Shaping a nanobody against the putative regulator E3J21_08740

The starting design is a 123-residue nanobody aimed at E3J21_08740, a putative regulatory protein from Chloroflexota, or possibly one domain of it.

Target sequence: MKAELLHIGFGGAIAANRILAVVSPDSAPIRRLIRQAKEKGLAIDMTRGRKAKAAIFLDSGHIALAALQPETIVGRLRQQHERFES

Starting nanobody: QVQLVETGGGLVQAGGSLRLSCVASGGTFSIIVVGWFRQAPGKERDFVAGIVSVGGDTYYQDSVKGRFTISRDNAKNTVYLQMNSLKPEDTAVYYCKALISPPPGSSDYESVWGRGTLVTVSS

Here is the predicted structure of the unmutated complex.
């Protein structure tokens, strides 16, 4: 069974069905969680060196960092869901 | 072993409200993130809302924004979904899913699904 990929810019993609939350990376609690994930080797930097605009929490414990706004990412998730249902 | 149990589902008329609860129990754990999902008949499970336990950051699917509110009570290991202005298209089995911190001596995070609670919105 093939997981659907969500494209998050700059050639990056993630498994859409693994996403638990998409939030801004800017708050101190989220930055701390990102640092902890980096220390455990669970951070996935998908920004290609640009400023991270979203932190994507995955059900594996990984946090993916993307240079797209959270709103854009969730809009793409909704769009993929609607196409799959047709 | 960690278990999630959803409660609060039921039959409600359009325009009505329900509050779902997701209670986590079973040993020593810390909840990192909780998401609510729903599955309508014949459809795949769809994301509804999520909350990060530390700091309480939330995010919502556009179709429920302004109508649904996710919240938490860390002392009770409980996450809530307040659903207002319900519509027939909100009819689904609602599931919570949690990312749980690893137990001592393990580096592996795990995720757990709840059993689901049925919400039926009649016109």
């Amino acid at each position: 069974m093939k997981a659907e990929l969500l494209h998050i810019g700059f050639g990056g993609a993630i498994a859409a069905n693994r996403i638990l939350a998409v939030v801004s990376p800017d708050s101190a609690p989220i930055r701390r969680l990102i640092r902890q994930a980096k220390e455990k080797g669970l951070a996935i930097d998908m920004t290609r060196g640009r400023k991270a605009k979203a932190a994507i929490f995955l059900d594996s414990g990984h946090i993916a960092l993307a240079a797209l706004q959270p709103e854009t990412i969730v809009g793409r998730l909704r769009q993929q869901h609607e196409r799959f249902e047709s | 072993q960690v278990q999630l149990v959803e409660t609060g589902g039921g039959l409600v008329q359009a325009g009505g409200s329900l509050r779902l609860s997701c209670v986590a129990s079973g040993g020593t754990f810390s909840i990192i993130v909780v998401g609510w999902f729903r599955q309508a008949p014949g459809k795949e499970r769809d994301f509804v809302a999520g909350i990060v336990s530390v700091g309480g950051d939330t995010y919502y699917q556009d179709s429920v924004k302004g109508r649904f509110t996710i919240s938490r009570d860390n002392a009770k290991n409980t996450v809530y979904l307040q659903m207002n202005s319900l519509k027939p298209e909100d009819t689904a089995v609602y599931y919570c899913k949690a990312l749980i911190s690893p137990p001592p001596g393990s580096s592996d995070y795990e995720s757990v699904w709840g059993r689901g609670t049925l919400v039926t919105v009649s016109s």

All structures and outcomes here are computed, and none comes from an experiment. Numbering runs sequentially along each chain, without an antibody scheme.

The nanobody's CDR1 rests on target Leu20 and Phe57. CDR2 stretches from the target's Ser27, Pro29 and Ile30 to the helix carrying Glu71 and Val74, while CDR3 gathers around target Asp59 and Gly61 and reaches Lys40. The framework meets target Arg78, His81 and Phe84. Each mutant is built on the best design so far, the incumbent, and compared with it.

What does G55R do in CDR2, where the glycine only grazes target Pro29? Result: it is predicted to be damaging. No reliable pose emerges, so contacts cannot say why, though a long, positive side chain may suit this turn poorly.

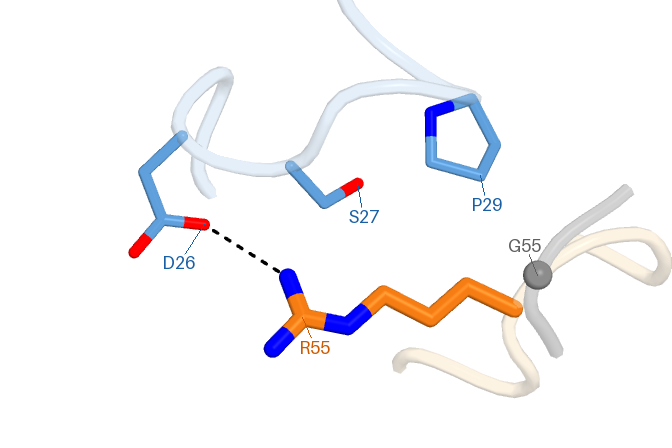
G55R near target Asp26, Ser27 and Pro29, with the old residue gray, the new one orange and the target's residues blue. Only one of the repeated predictions is pictured each time, with dashes for its possible hydrogen bonds; only those that persist from model to model count as bonds in the text.

How does S111Y fare, replacing a CDR3 serine that lies against target Asp59 and hydrogen-bonds to its backbone? Result: it is computed to be unfavorable. The pose is uncertain, but a ring probably cannot make the serine's close approach.

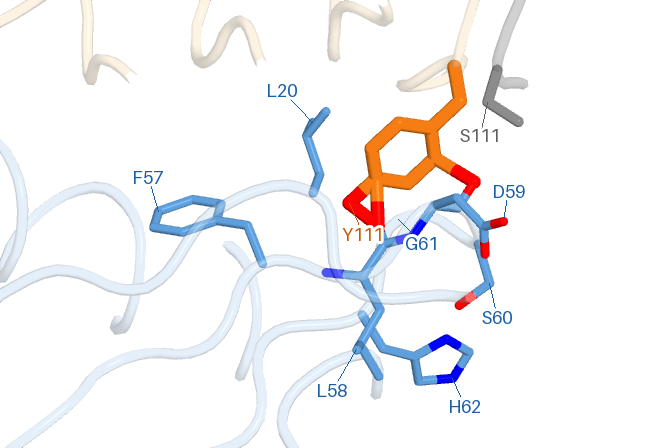
S111Y beside target Leu20 and the stretch from Phe57 to His62.

What about Y59A? This CDR2 tyrosine touches target Val22, Pro70, Glu71 and Val74, and hydrogen-bonds to the Glu71 backbone. Result: the modelled interaction gets much stronger, and this mutant becomes the incumbent. Alanine merely brushes target Val22, so its own contacts do not explain the gain. Perhaps the ring was keeping the rest of the nanobody from settling.

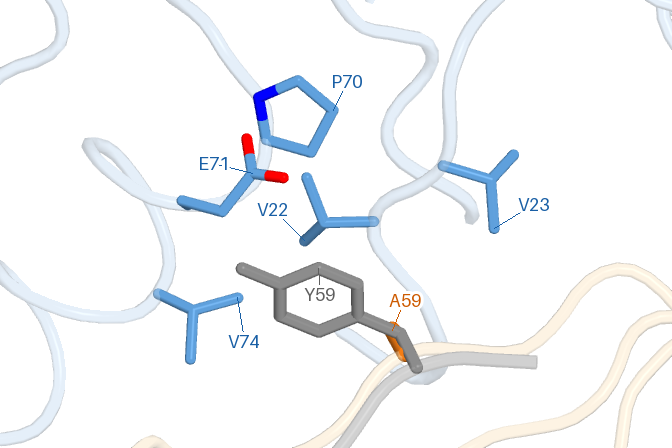
Y59A with target Val22, Val23, Pro70, Glu71 and Val74.

What happens with D57S+T58A in CDR2? Asp57 now touches target Val23 and Ile30 and hydrogen-bonds to Ser27, while Thr58 skims Val23. Result: the pair is predicted to be advantageous and is carried forward. Ser57 keeps only the Val23 contact, and Ala58 stays marginal. Removing a charge from beside hydrophobic residues may help, but neither substitution can be credited alone.

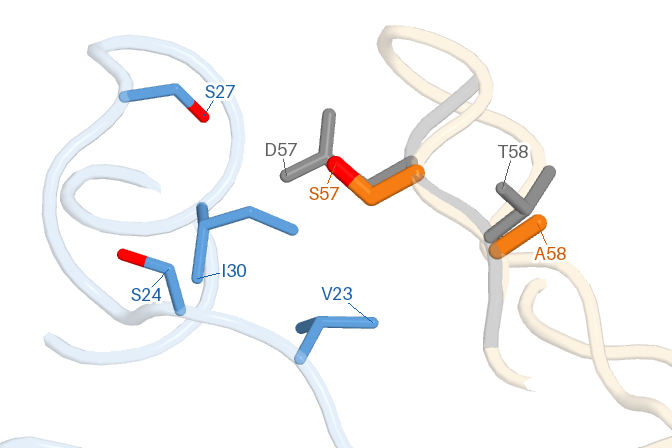
D57S+T58A near target Val23, Ser24, Ser27 and Ile30.

How does Y109W compare, given that this CDR3 tyrosine hydrogen-bonds to target Lys40 and leans on Leu42 and Gly61? Result: it is expected to reduce affinity sharply. Tryptophan keeps target Gly61 but trades Lys40 and Leu42 for Leu33 and Ile63. The larger ring may fit awkwardly there and strain the loop.

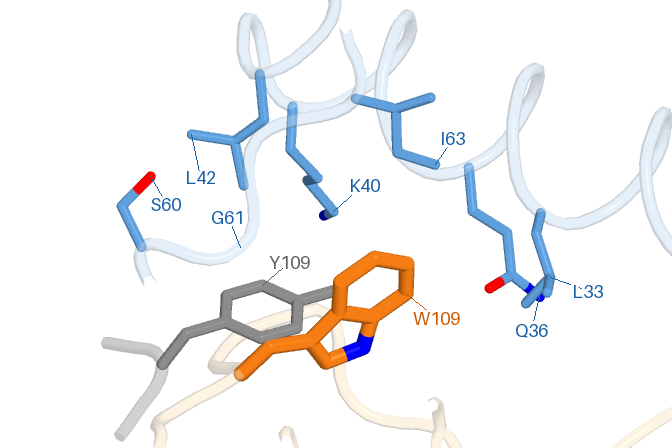
Y109W among target Leu33, Lys40, Leu42, Gly61 and Ile63.

What does G55D make of the CDR2 glycine that grazes target Pro29? Result: it is computed to be favorable and joins the incumbent. The aspartate hydrogen-bonds to target Ser27 and nestles against Pro29 and Ile30. A short hydrogen-bond acceptor seems to suit this helix start, and it supplies a Ser27 bond like the one Asp57 used to make.

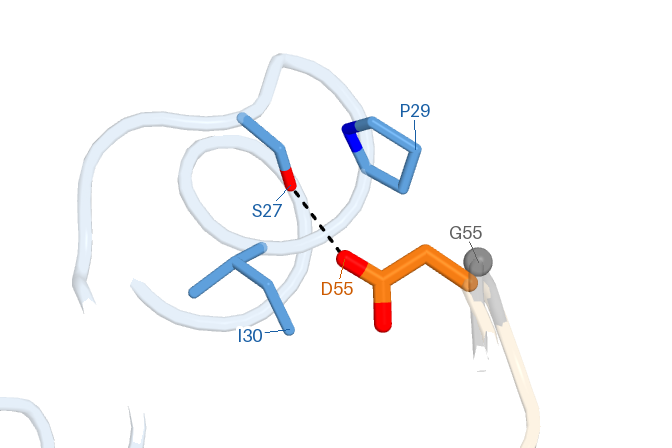
G55D with target Ser27, Pro29 and Ile30.

What is the effect of S57F, at the CDR2 serine resting on target Val23? Result: the modelled interaction gets much weaker, with no dependable pose. Although the neighborhood is hydrophobic, it probably lacks room for a ring.

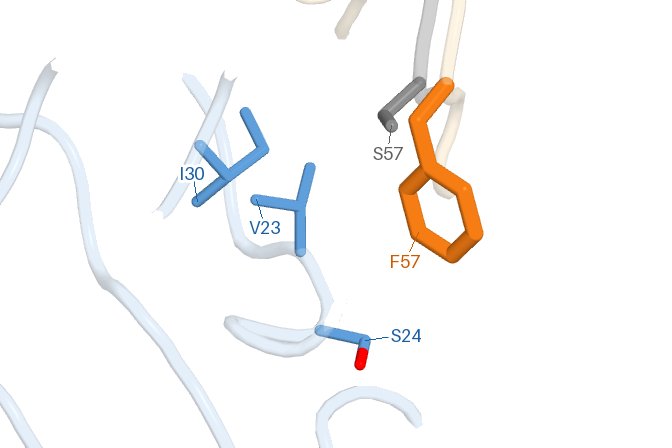
S57F near target Val23, Ser24 and Ile30.

And V33A+S57G? Val33 in CDR1 sits against target Leu20 and Phe57, and the nanobody's Ser57 against target Val23. Result: the pair is predicted to be tolerated, with no real gain, and is not kept. Ala33 retains only target Phe57, and Gly57 hardly reaches Val23. New contacts may compensate: the nanobody's Ile32 meets target Phe57, and its Arg45 and Trp113 meet target Met1.

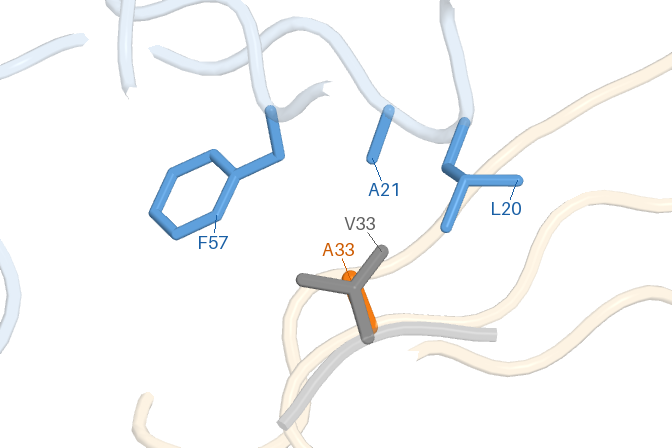
V33A with target Leu20, Ala21 and Phe57.

What follows from K97S, at a CDR3 lysine that lies along target Leu20 and Asp59 and forms a salt bridge with the latter? Result: it is computed to be strongly unfavorable. Serine keeps just a faint contact with Leu20. Lysine likely does two jobs, covering the leucine with its carbon chain and pairing its charge with the aspartate.

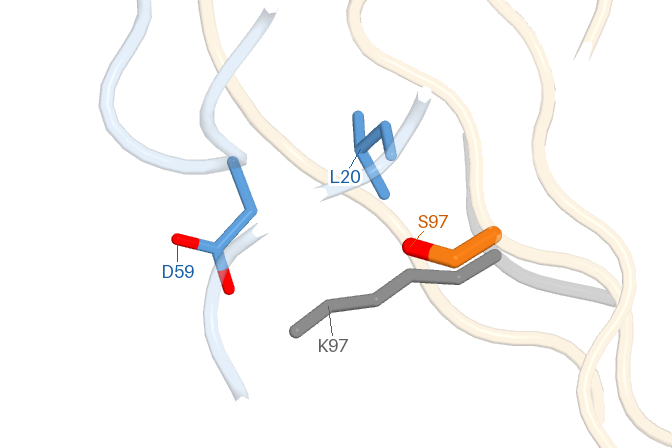
K97S beside target Leu20 and Asp59.

How does I51F+V52R play out in CDR2? Ile51 scarcely meets target Ala21, whereas Val52 fits among target Val23, Ile30 and Phe57. Result: the pair is predicted to be severely damaging, and no trustworthy pose is found. Burying arginine in a hydrophobic patch is a plausible cause, but the phenylalanine could also contribute.

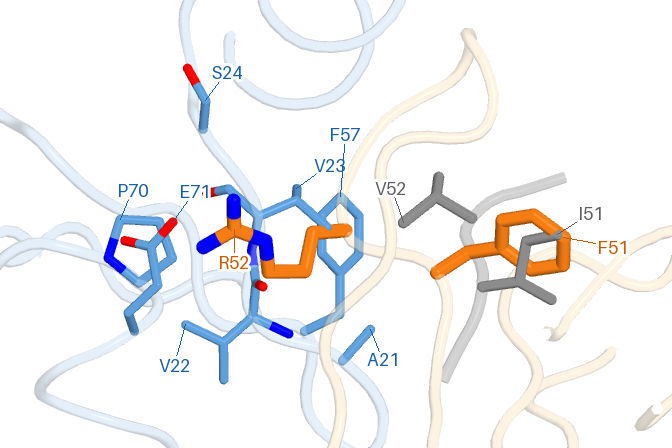
I51F+V52R laid onto the incumbent's pose, near target Ala21, Val22, Val23 and Phe57.

What does A58S change, at a CDR2 alanine in glancing contact with target Val23? Result: predicted binding is about level, and alanine stays. Serine is just as peripheral, so its hydroxyl apparently finds little to do.

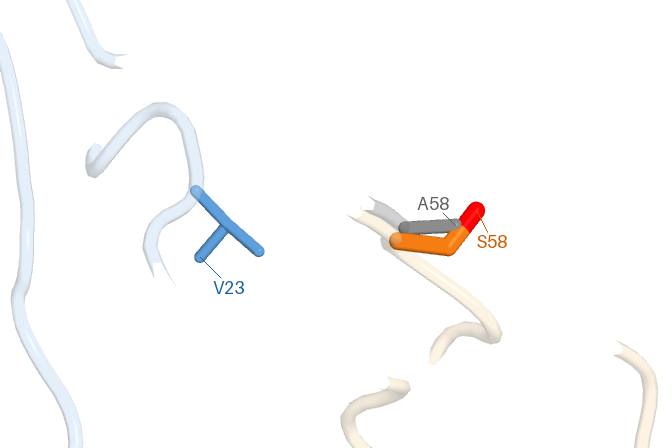
A58S next to target Val23.

What about I51A, at the CDR2 isoleucine that skims target Ala21? Result: it is computed to be neutral and is not adopted. Alanine keeps the same light touch, although the nanobody's Leu99 loses contact with target Asp59. Position 51 seems to give the interface little directly.

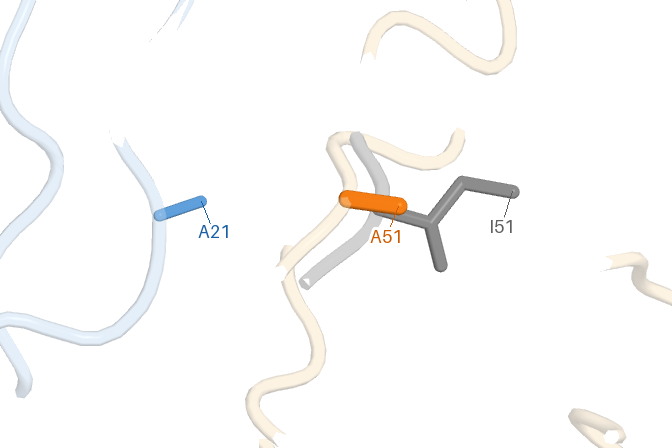
I51A next to target Ala21.

How does V54A fare, where the CDR2 valine lies against target Pro29 and Leu33? Result: the modelled interaction is essentially unchanged, and the incumbent stands. Alanine only brushes both residues, suggesting that close packing on this part of the helix is dispensable.

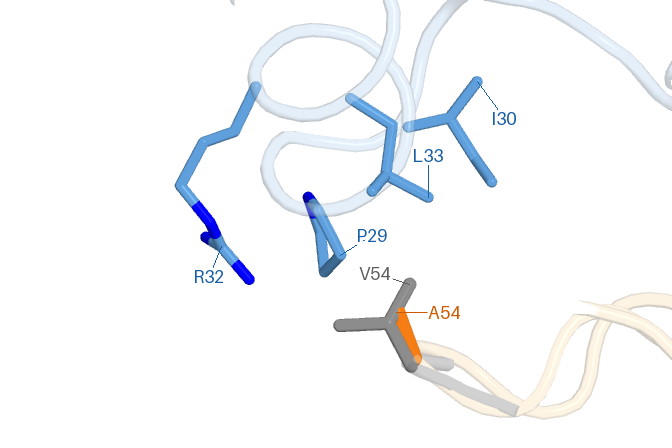
V54A with target Pro29, Ile30, Arg32 and Leu33.

What comes of L99I, at a CDR3 leucine touching target Asp59 and Gly61? Result: it is expected to reduce affinity greatly. Isoleucine keeps Asp59 but exchanges Gly61 for target Leu20, and the nanobody's Ser111 loses its hydrogen bond to the Asp59 backbone. Branching closer to the main chain probably upsets the fit of CDR3.

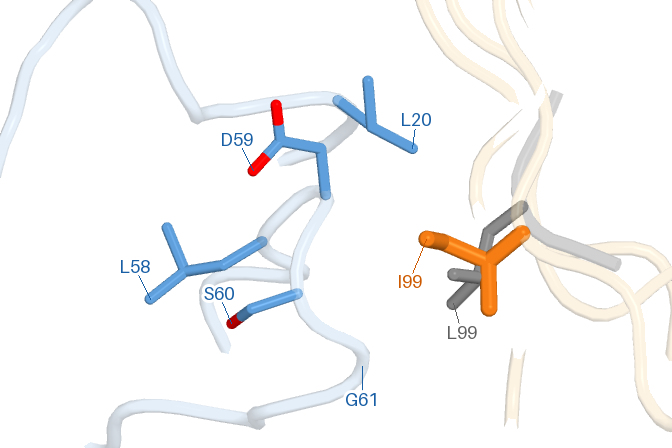
L99I with target Leu20 and the stretch from Leu58 to Gly61.

What does D55R do, replacing the CDR2 aspartate that bonds to target Ser27 and touches Pro29 and Ile30? Result: the modelled interaction gets far weaker. Arginine loses the hydrogen bond and only skirts Ser27 and Pro29. It also fared worse than glycine, so its length or charge probably carries a cost beyond the lost bond.

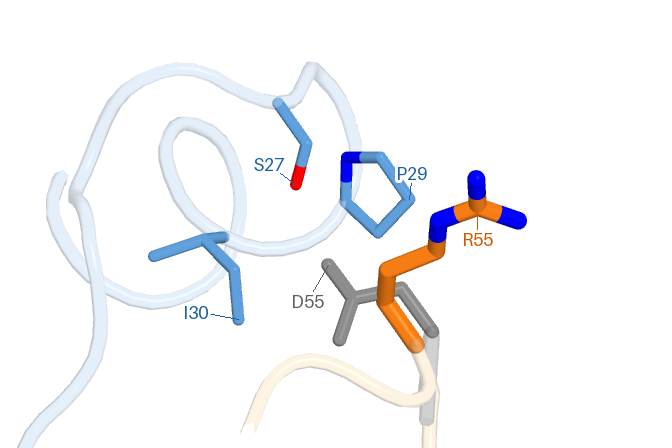
D55R with target Ser27, Pro29 and Ile30.

What is the effect of G35Q, at a CDR1 glycine just within reach of target Leu20? Result: it is predicted to be highly damaging, leaving the pose unresolved. The glycine may leave a hollow for the leucine, which a polar side chain would crowd.

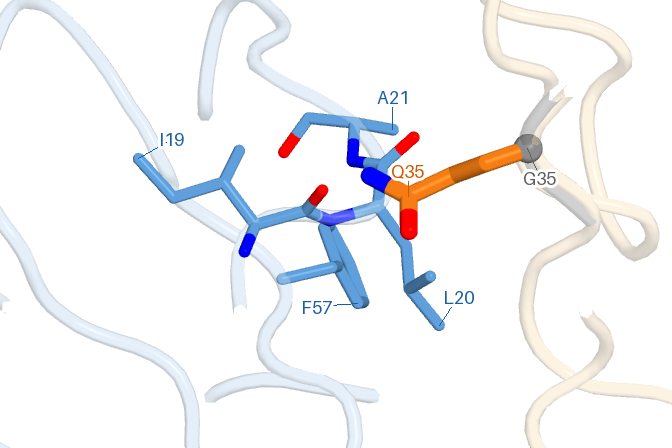
G35Q laid onto the incumbent's pose, near target Ile19, Leu20, Ala21 and Phe57.

How does Y109P compare with the CDR3 tyrosine, which bonds to target Lys40 and touches Leu42 and Gly61? Result: it is predicted to be tolerated, without improvement, so tyrosine stays. Proline only grazes target Ser60, and the nanobody's Leu99 slips off target Asp59. The tyrosine's contacts thus look expendable, which suggests that tryptophan's trouble was its bulk more than the lost bond.

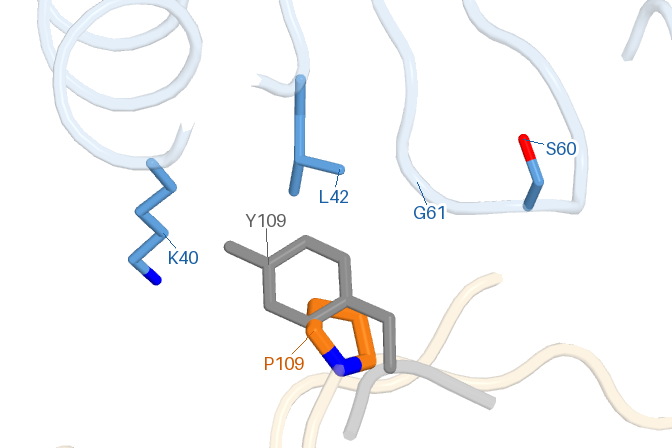
Y109P with target Lys40, Leu42, Ser60 and Gly61.

The best design overall carries G55D+D57S+T58A+Y59A. It is predicted to bind far more strongly than the start, with a confidently modelled interface.

Final nanobody: QVQLVETGGGLVQAGGSLRLSCVASGGTFSIIVVGWFRQAPGKERDFVAGIVSVDGSAAYQDSVKGRFTISRDNAKNTVYLQMNSLKPEDTAVYYCKALISPPPGSSDYESVWGRGTLVTVSS

Its framework also sits differently. Phe37 meets target Leu20, Phe47 lies against target Val74 and Leu77, and Asp46 forms a salt bridge with target Arg78, although the nanobody's Arg38 brings a like charge close by.

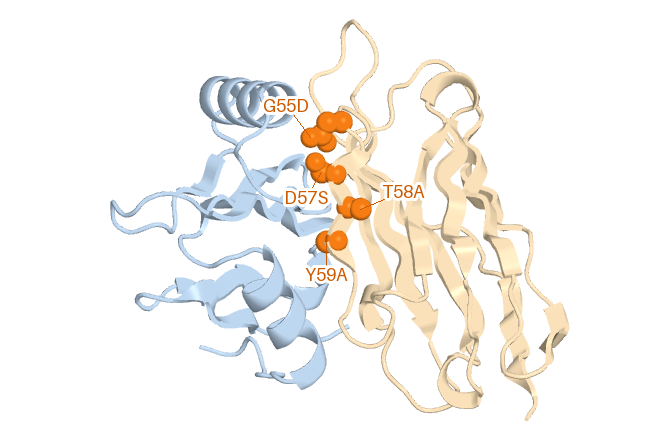
The final complex, with the target pale blue, the nanobody pale orange and the side chains that differ from the start as orange spheres.

The predictions favor a precise fit around target Leu20 and the Asp59 loop: lysine at nanobody position 97 for the salt bridge, leucine at 99, a small serine at 111 to reach the backbone, and glycine at 35. In CDR2 they favor aspartate at 55 facing target Ser27, small residues at 57 and 58, and alanine over tyrosine at 59. Val52 covers the target's hydrophobic Val23, Ile30 and Phe57, though it was never changed alone. Positions 51 and 54 accept alanine, and 109 accepts proline.

The computed outcomes argue against arginine at 55, phenylalanine at 57, tryptophan at 109, tyrosine at 111, glutamine at 35, and even the modest swap to isoleucine at 99. This target appears to prefer compact side chains and a few well-placed polar groups to added bulk.